The target is a bacterial response regulatory domain-containing protein, with the sequence: MIESRPGPWRIYLVDDRPSNMGFIRDALLTNGHELQTFVDGPTALRSIQQRPPDFVLLDLEMPGMSGMEVLRKIRETDRLSDVIVVVLSAHPKREVEDESRKAGANEVLGKPMPLRLLRKVLLELKLQQ

The starting design is a minibinder of 63 residues: SDEEYEKLYEKDRKEFGKDFDALYSLFSKQFLEEVKKSGGKDYEKIFDEELKGFRRFLRKIKQ

Predicted structure:
């Protein structure tokens, strides 16, 4: 059993509707993680490339550059290979889950989810690295 | 538990097929409204309470 208090981690939250992520953001801040929130793909990608985070929590449905395109651009960049990408989707169809995993997502979670599950998934993914 | 949540989620998803996405979306909307009313407090408590109600609803419509 793993019962350490992991982190602090640098976590980027990418979602064009900040209210959707606000409760997740607040919970992760309470656990002591460093958070940065982005409302569009291009801005998120620039920051990911400048200072790679430990995790990217990524919504797929954004105007302009989609979350799937963000995921693909991260995985096309060798120096970002250690960035852990968790896709968060309000309606994860099996097809979208499969596509996300094939594109290199480390995990796909439907939202809303228990915050304890999110924390467990982040820890497990970090320990697998 | 987290493992129990995941198992029950996938069970319901399999049983209801494509209807599950629409049903879970209704749960999601109600849950988020309750969390918003609380000012973000008690997220986990509200989630567990709303999920219990949602699963009771699913059991009723399944029969």
């Amino acid at each position: 059993m793993i019962e350490s208090r992991p982190g602090p981690w640098r976590i980027y939250l990418v979602d064009d509707r900040p209210s959707n992520m606000g409760f997740i953001r607040d919970a992760l801040l309470t656990n002591g993680h460093e958070l940065q929130t982005f409302v569009d793909g291009p801005t998120a990608l620039r920051s990911i490339q400048q200072r790679p985070p430990d995790f990217v929590l990524l919504d797929l449905e954004m105007p302009g550059m989609s979350g799937m395109e963000v995921l693909r651009k991260i995985r096309e960049t060798d120096r970002l290979s250690d960035v852990i990408v968790v896709v968060l989707s309000a309606h994860p169809k099996r097809e979208v889950e499969d596509e996300s995993r094939k594109a290199g997502a480390n995990e796909v979670l439907g939202k809303p989810m228990p915050l304890r599950l999110l924390r467990k998934v982040l820890l497990e993914l970090k320990l697998q690295q | 538990s987290d493992e129990e949540y995941e198992k029950l989620y996938e069970k319901d998803r399999k049983e209801f097929g494509k209807d599950f996405d629409a049903l879970y979306s209704l749960f999601s909307k109600q849950f988020l409204e309750e969390v918003k009313k609380s000012g973000g407090k008690d997220y986990e408590k509200i989630f567990d309470e709303e999920l219990k109600g949602f699963r009771r609803f699913l059991r009723k419509i399944k029969q």

The site centers on a target loop running from Lys111 through Pro112 and Met113 to Pro114. It leads into a helix carrying Leu115, Arg116, Leu117, Arg119 and Lys120. Nearby lie another helix with Asn20 and Phe23, and a stretch from His91 to Glu97. The binder meets this surface with three helices. All structures and binding effects described here are computed, and experiments would be needed to confirm them. Each variant is compared with the baseline, the best design up to that point.

What happens with S28E/K36M? In the binder's second helix, Ser28 rests against target Pro112, while Lys36 only grazes target Phe23. The variant ranks far worse, and no reliable binding pose emerges. A long, charged glutamate may fit poorly where a small serine meets the proline ring, but the two mutations cannot be judged separately.

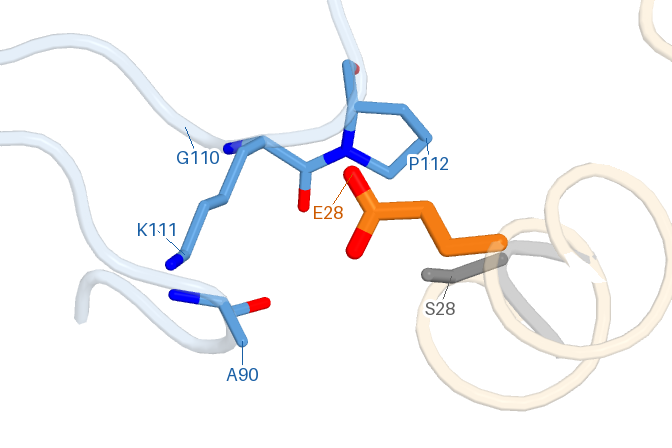
S28E is laid onto the baseline's pose near target Lys111 and Pro112, with the old side chain gray, the new one orange and target residues blue. Here and below, any dashes link polar atoms that lie close in one sampled model; the discussion ignores those that don't recur across predictions.

How does F31L/E44F fare? Binder Phe31 packs against target Pro112. Glu44, in the third helix, lies against target Pro114 and Leu115, hydrogen bonds to the backbone of Leu115 and Arg116, and forms salt bridges with Arg116 and Arg119. Predicted binding is much weaker, and the complex cannot be modelled with confidence. Phenylalanine can supply none of those polar interactions, although the smaller side chain at 31 may share the blame.

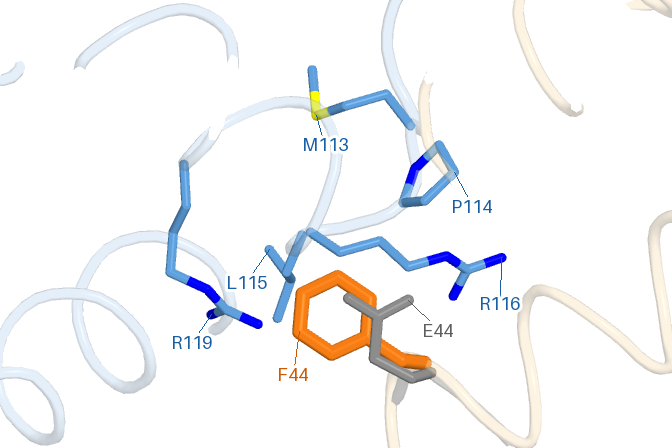
E44F is overlaid on the baseline's pose beside target Pro114, Leu115, Arg116 and Arg119.

What about E44K alone, which reverses the charge facing those target arginines and backbone groups? This variant is far inferior by the score, with no trustworthy pose. The first turn of a helix exposes backbone NH groups that a carboxylate can cap. Lysine cannot accept their hydrogen bonds, and it probably repels the arginines as well.

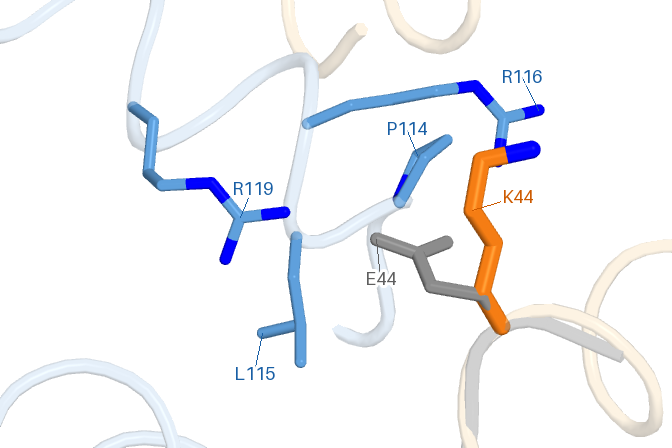
E44K is placed on the baseline's pose next to target Leu115, Arg116 and Arg119.

What if aromatic residues are exchanged for other aromatics, as in Y5F/Y43W? Tyr5, in the binder's first helix, packs against target Pro114 and Leu117. Tyr43, in the third, touches target Phe23 and Leu115 and hydrogen bonds to the Met113 backbone. The pair ranks much worse and yields no dependable complex. Both hydroxyls are gone, and tryptophan's bulk may not fit at 43, but either mutation could be responsible.

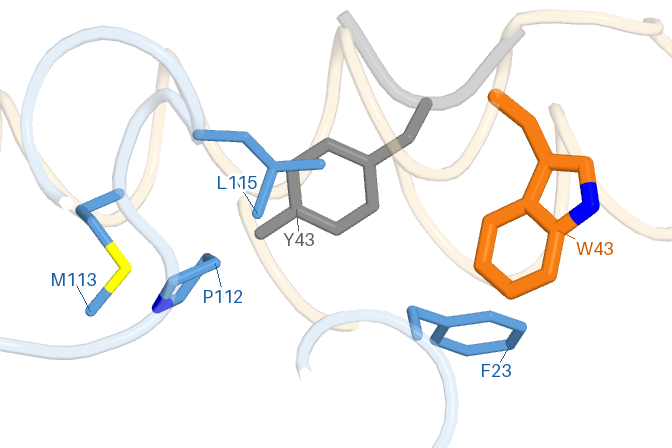
Y43W is superimposed on the baseline's pose among target Phe23, Pro112, Met113 and Leu115.

Where does Y5K/Y24I lead? Besides replacing the ring that covers target Pro114 and Leu117, it changes binder Tyr24, which hydrogen bonds to the backbone of target Pro112. The variant is predicted to bind far more weakly, and its placement is uncertain. Lysine brings a positive charge toward an already basic helix, and isoleucine has no side-chain hydrogen bond to offer, so both are plausible causes.

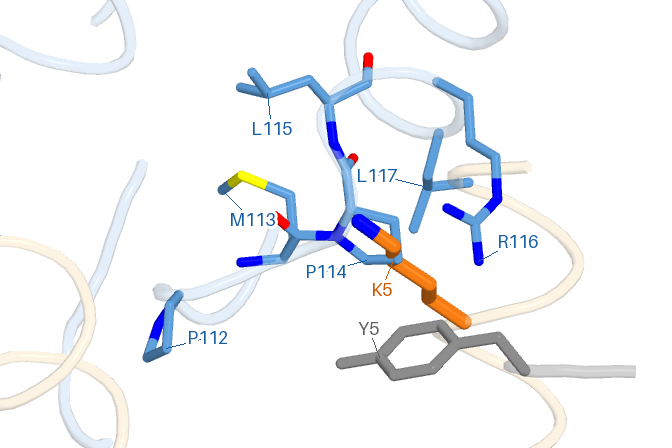
Y5K is laid onto the baseline's pose near target Pro114, Arg116 and Leu117.

And what does Y24W do, replacing the same tyrosine and its bond to the Pro112 backbone? It ranks better and becomes the baseline. Trp24 hydrogen bonds to the backbone of target Lys111 and packs against Pro112, while binder Asp2 loses its packing against target Arg116. The indole seems to suit this loop because it combines an NH donor with a broad face for the proline ring.

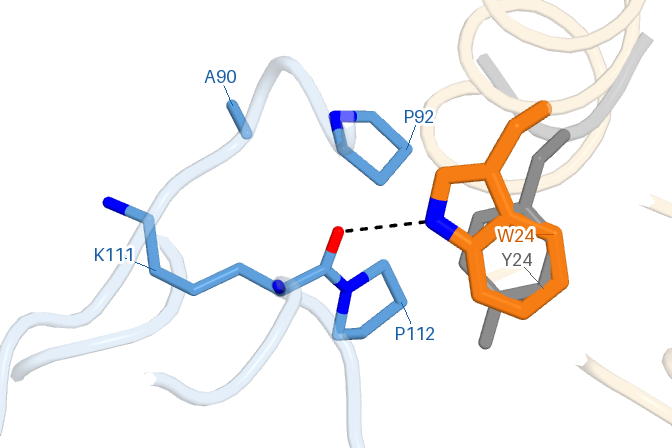
Y24W is shown with target Ala90, Pro92, Lys111 and Pro112.

What should we expect from Y5H/E44H? Binder Tyr5 still lies on target Pro114 and Leu117, and Glu44 still holds the backbone of Leu115 and Arg116 and the charge of Arg116. By the score the variant is far inferior, and no convincing pose is found. Histidine lacks the negative charge that position 44 appears to need, though the smaller, more polar ring at 5 may also contribute.

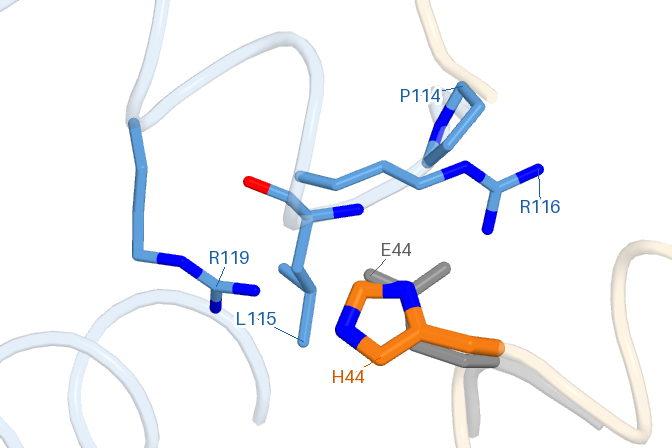
E44H is overlaid on the baseline's pose by target Pro114, Leu115, Arg116 and Arg119.

How does the second helix respond to L32W/V35L? Binder Leu32 only brushes target Asn20 in this baseline, and Val35 packs against target Phe23. Predicted binding is stronger, and both mutations are carried forward. Trp32 spans target Asn20, Phe23 and Pro112, while Leu35 keeps the Phe23 contact. Elsewhere, binder Asp2 regains its packing on target Arg116, and binder Glu6 forms a salt bridge with target Lys120. Fuller coverage of the nonpolar surface is a likely explanation, with the credit belonging to the pair.

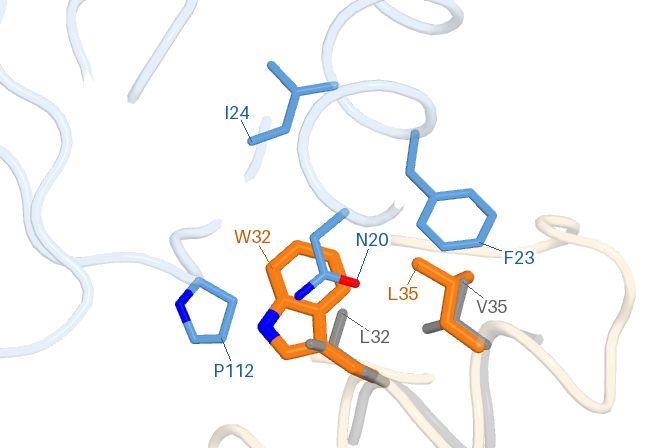
L32W/V35L is shown with target Asn20, Phe23, Ile24 and Pro112.

What comes of L35K/Y43E/E44R? Binder Leu35 and Tyr43 both touch target Phe23, Tyr43 also bonds to the Met113 backbone, and Glu44 caps the helix at target Leu115 and Arg116. The variant ranks far worse and has no credible docked arrangement. It puts charges against a nonpolar patch and an arginine opposite target Arg116, any of which could be costly.

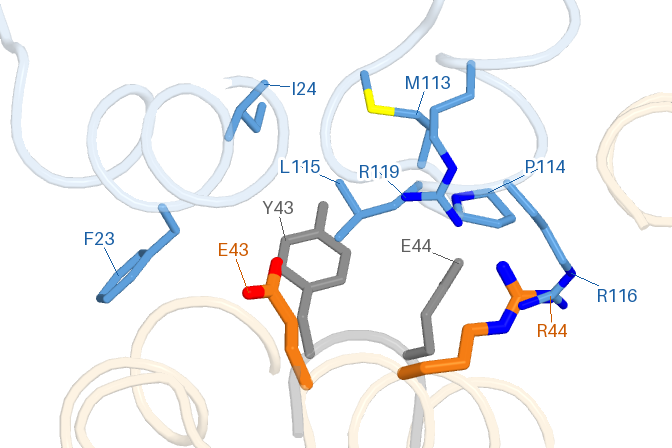
Y43E/E44R is placed on the baseline's pose near target Phe23, Met113, Leu115, Arg116 and Arg119.

What about E44D, which shortens the side chain bonded to target Leu115 and Arg116 by one carbon? It is superior by the score and joins the baseline. Asp44 keeps the same packing, backbone hydrogen bonds and Arg116 salt bridge. Other contacts lapse: binder Glu6 with target Lys120, binder Asp21 with target Lys93, and binder Tyr43 with target Phe23. The contacts do not explain the gain, though a shorter, less flexible carboxylate may cap the helix at lower entropic cost.

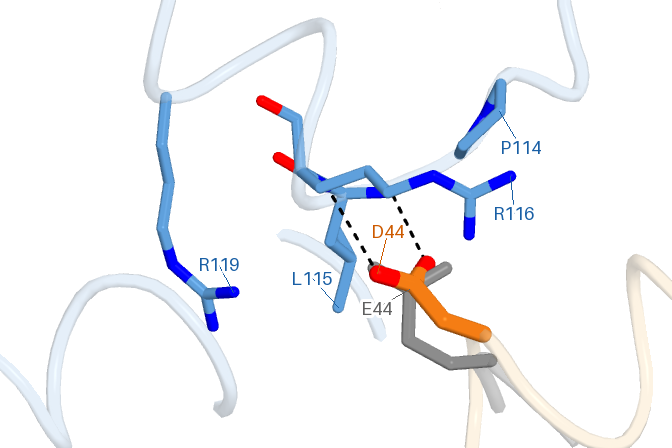
E44D is shown beside target Pro114, Leu115, Arg116 and Arg119.

Does K36E make a difference, given that binder Lys36 now packs against target Phe23? The ranking is about the same, so the baseline keeps its lysine. Glu36 makes only glancing contact with Phe23, which suggests that neither this packing nor the sign of the charge matters much here.

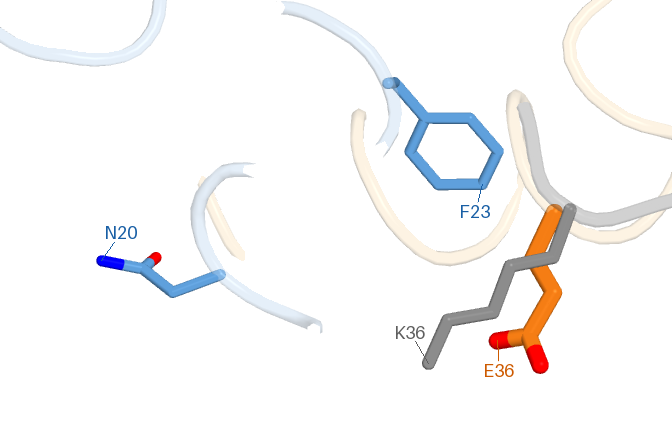
K36E is shown with target Asn20 and Phe23.

How does F31L behave on its own, replacing a binder ring that sits against target Pro112? The variant is predicted to bind more weakly and is set aside. Leu31 still touches Pro112, and binder Tyr43 regains target Phe23. A flat aromatic face probably matches the proline better than a branched side chain does. The loss is smaller than with F31L/E44F, which points to Phe44 as an added burden there, although the baselines differ.

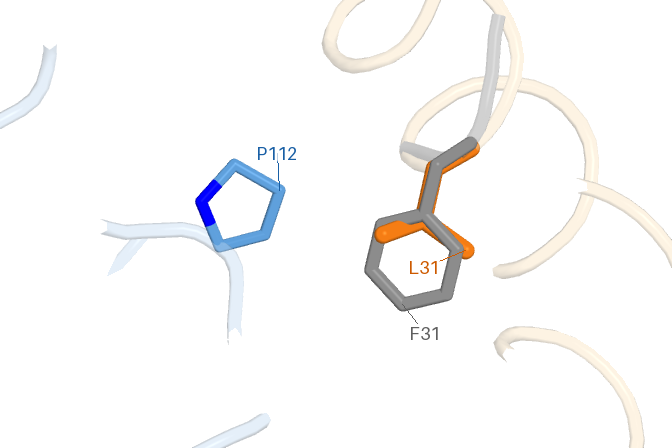
F31L is shown against target Pro112.

What does D21I/K36E bring? Binder Asp21 skims target His91, Pro92 and Lys93, and Lys36 rests on target Phe23. The score is essentially unchanged, and the baseline stands. Ile21 packs against Lys93, while Glu36 again hardly reaches Phe23. Since K36E alone is also neutral, the isoleucine's new contact seems to add little.

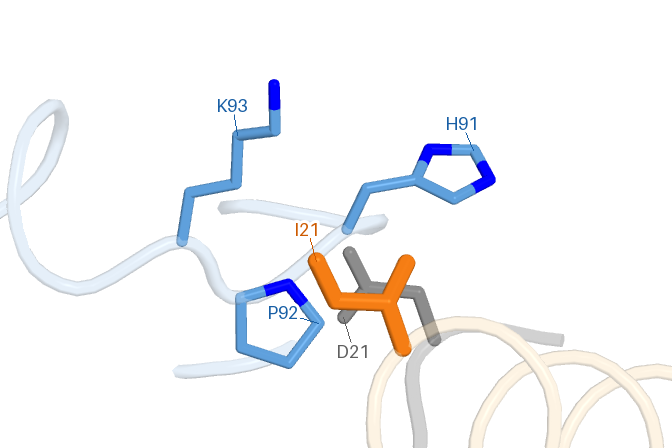
D21I is shown with target His91, Pro92 and Lys93.

What if W24Y/W32L/L35V restores the starting residues at these positions while Asp44 stays? Binder Trp24 holds the target's Lys111 backbone and Pro112, Trp32 covers target Asn20, Phe23 and Pro112, and Leu35 meets Phe23. The variant ranks worse, so the larger residues remain. Tyr24 packs on Pro112 without the hydrogen bond, Leu32 scarcely reaches Asn20 and Phe23, and Val35 still touches Phe23. Binder Arg13 also loses its salt bridge to target Glu97. The larger residues evidently still help as a group.

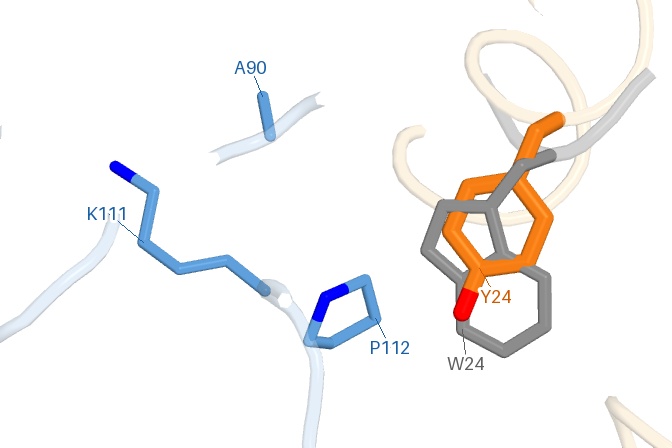
W24Y is shown near target Ala90, Lys111 and Pro112.

What is the effect of S28L, which puts a nonpolar side chain where the binder's serine touches target Pro112? Predicted binding is far weaker. Leu28 packs on Pro112, but binder Trp32 loses its own contact with that proline. Binder Tyr5 gains a hydrogen bond to the Pro112 backbone and Tyr43 touches target Phe23, evidently without making up the loss. Position 28 probably has room only for a small residue, which would also fit the result for S28E/K36M.

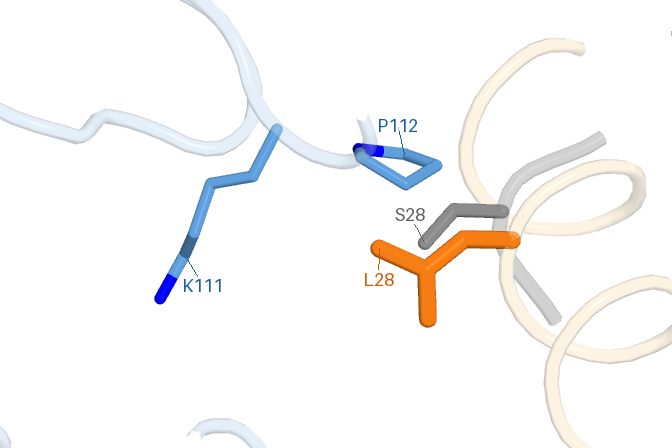
S28L is shown beside target Lys111 and Pro112.

Where does D2E/D21I/E33K land? Binder Asp2 forms a salt bridge with target Arg116 and packs against Leu117 and Lys120. Asp21 lightly touches the target's His91 to Lys93, and Glu33 has no lasting target contact. The variant is predicted to bind more tightly, and all three mutations enter the baseline. Glu2 keeps the aspartate's contacts and adds packing against Arg116. Ile21 lies on Pro92 and Lys93, Lys33 makes no consistent contact, and binder Tyr43 returns to target Phe23. The added packing may explain the gain, but no single mutation can be credited, and Ile21 shows no benefit in its earlier pairing.

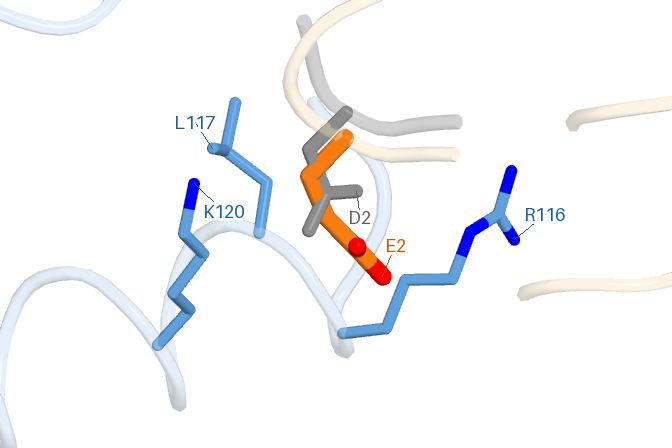
D2E is shown with target Arg116, Leu117 and Lys120.

What happens with Q30L, at a second-helix position where the binder's glutamine has no persistent contact with the target? It ranks about level with the baseline and is not adopted. Leu30 also stays clear of the target, so the change presumably has little bearing on the interface.

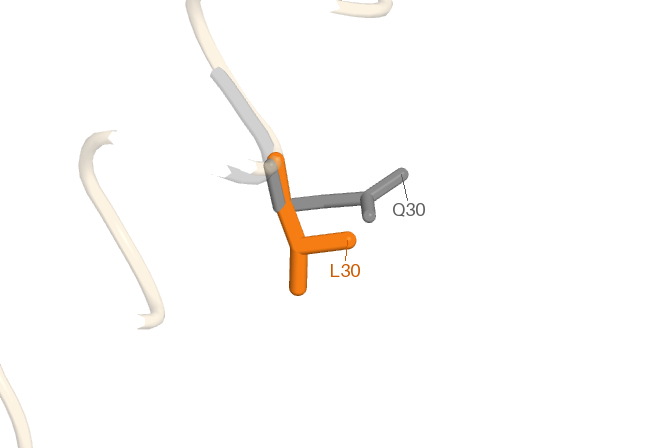
Q30L is shown with no target residue close enough to be drawn.

How does E2K/L35Y/K36P turn out? Binder Glu2 pairs with target Arg116 and packs along Arg116, Leu117 and Lys120. Leu35 sits on target Phe23, which Lys36 only just reaches. This variant is far inferior by the score. Lys2 loses the salt bridge and the packing, merely grazing Arg116. Tyr35 and Pro36 both touch Phe23, and binder Tyr5 and Tyr9 gain contacts with target Met113 and Pro92, respectively. Charge repulsion at 2 and a helix-distorting proline at 36 are likely liabilities, but neither is separated from the bulkier ring at 35.

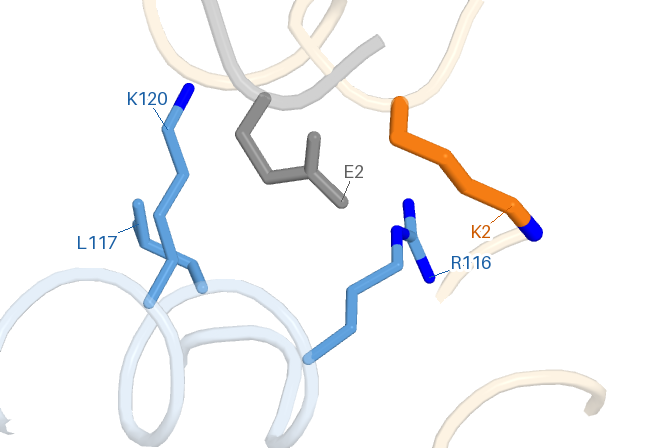
E2K is shown with target Arg116, Leu117 and Lys120.

The best design overall therefore carries D2E/D21I/Y24W/L32W/E33K/V35L/E44D. It ranks far better than the starting design, and its interface is predicted with confidence.

Its sequence is: SEEEYEKLYEKDRKEFGKDFIALWSLFSKQFWKELKKSGGKDYDKIFDEELKGFRRFLRKIKQ

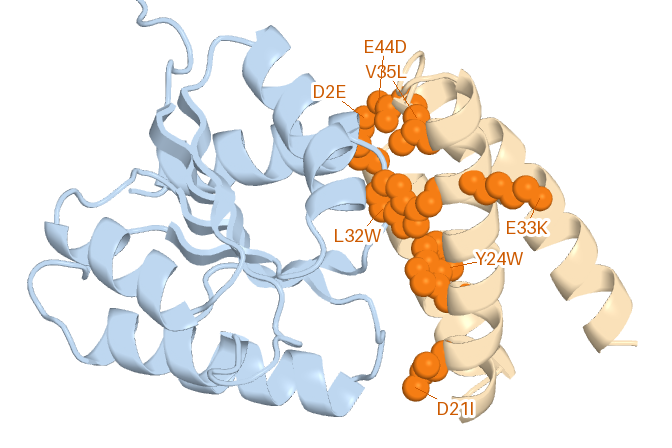
The whole final complex is shown with the target pale blue, the binder pale orange and the side chains that differ from the start as orange spheres.

For this target, the predictions favor an aromatic enclosure around Pro112. The binder builds it from Trp24, which also hydrogen bonds to the target's Lys111 backbone, together with Phe27, Phe31 and Trp32, while a small serine sits at 28. Binder Trp32, Leu35 and Tyr43 cover target Phe23, and Tyr5 and Phe47 lie on target Pro114. The tyrosines at 5 and 43 seem worth keeping, although neither is mutated alone.

The predictions also favor acidic side chains facing the target's basic helix: above all a carboxylate at binder position 44, preferably aspartate, with Glu2 and Asp48 also pairing with target Arg116. Binder position 30 tolerates leucine, and 36 tolerates either charge. The changes to avoid are positive charge near target Arg116, loss of the acid at 44, bulk at 28, loss of the aromatic ring at 31 and, less certainly, proline within the binder's second helix.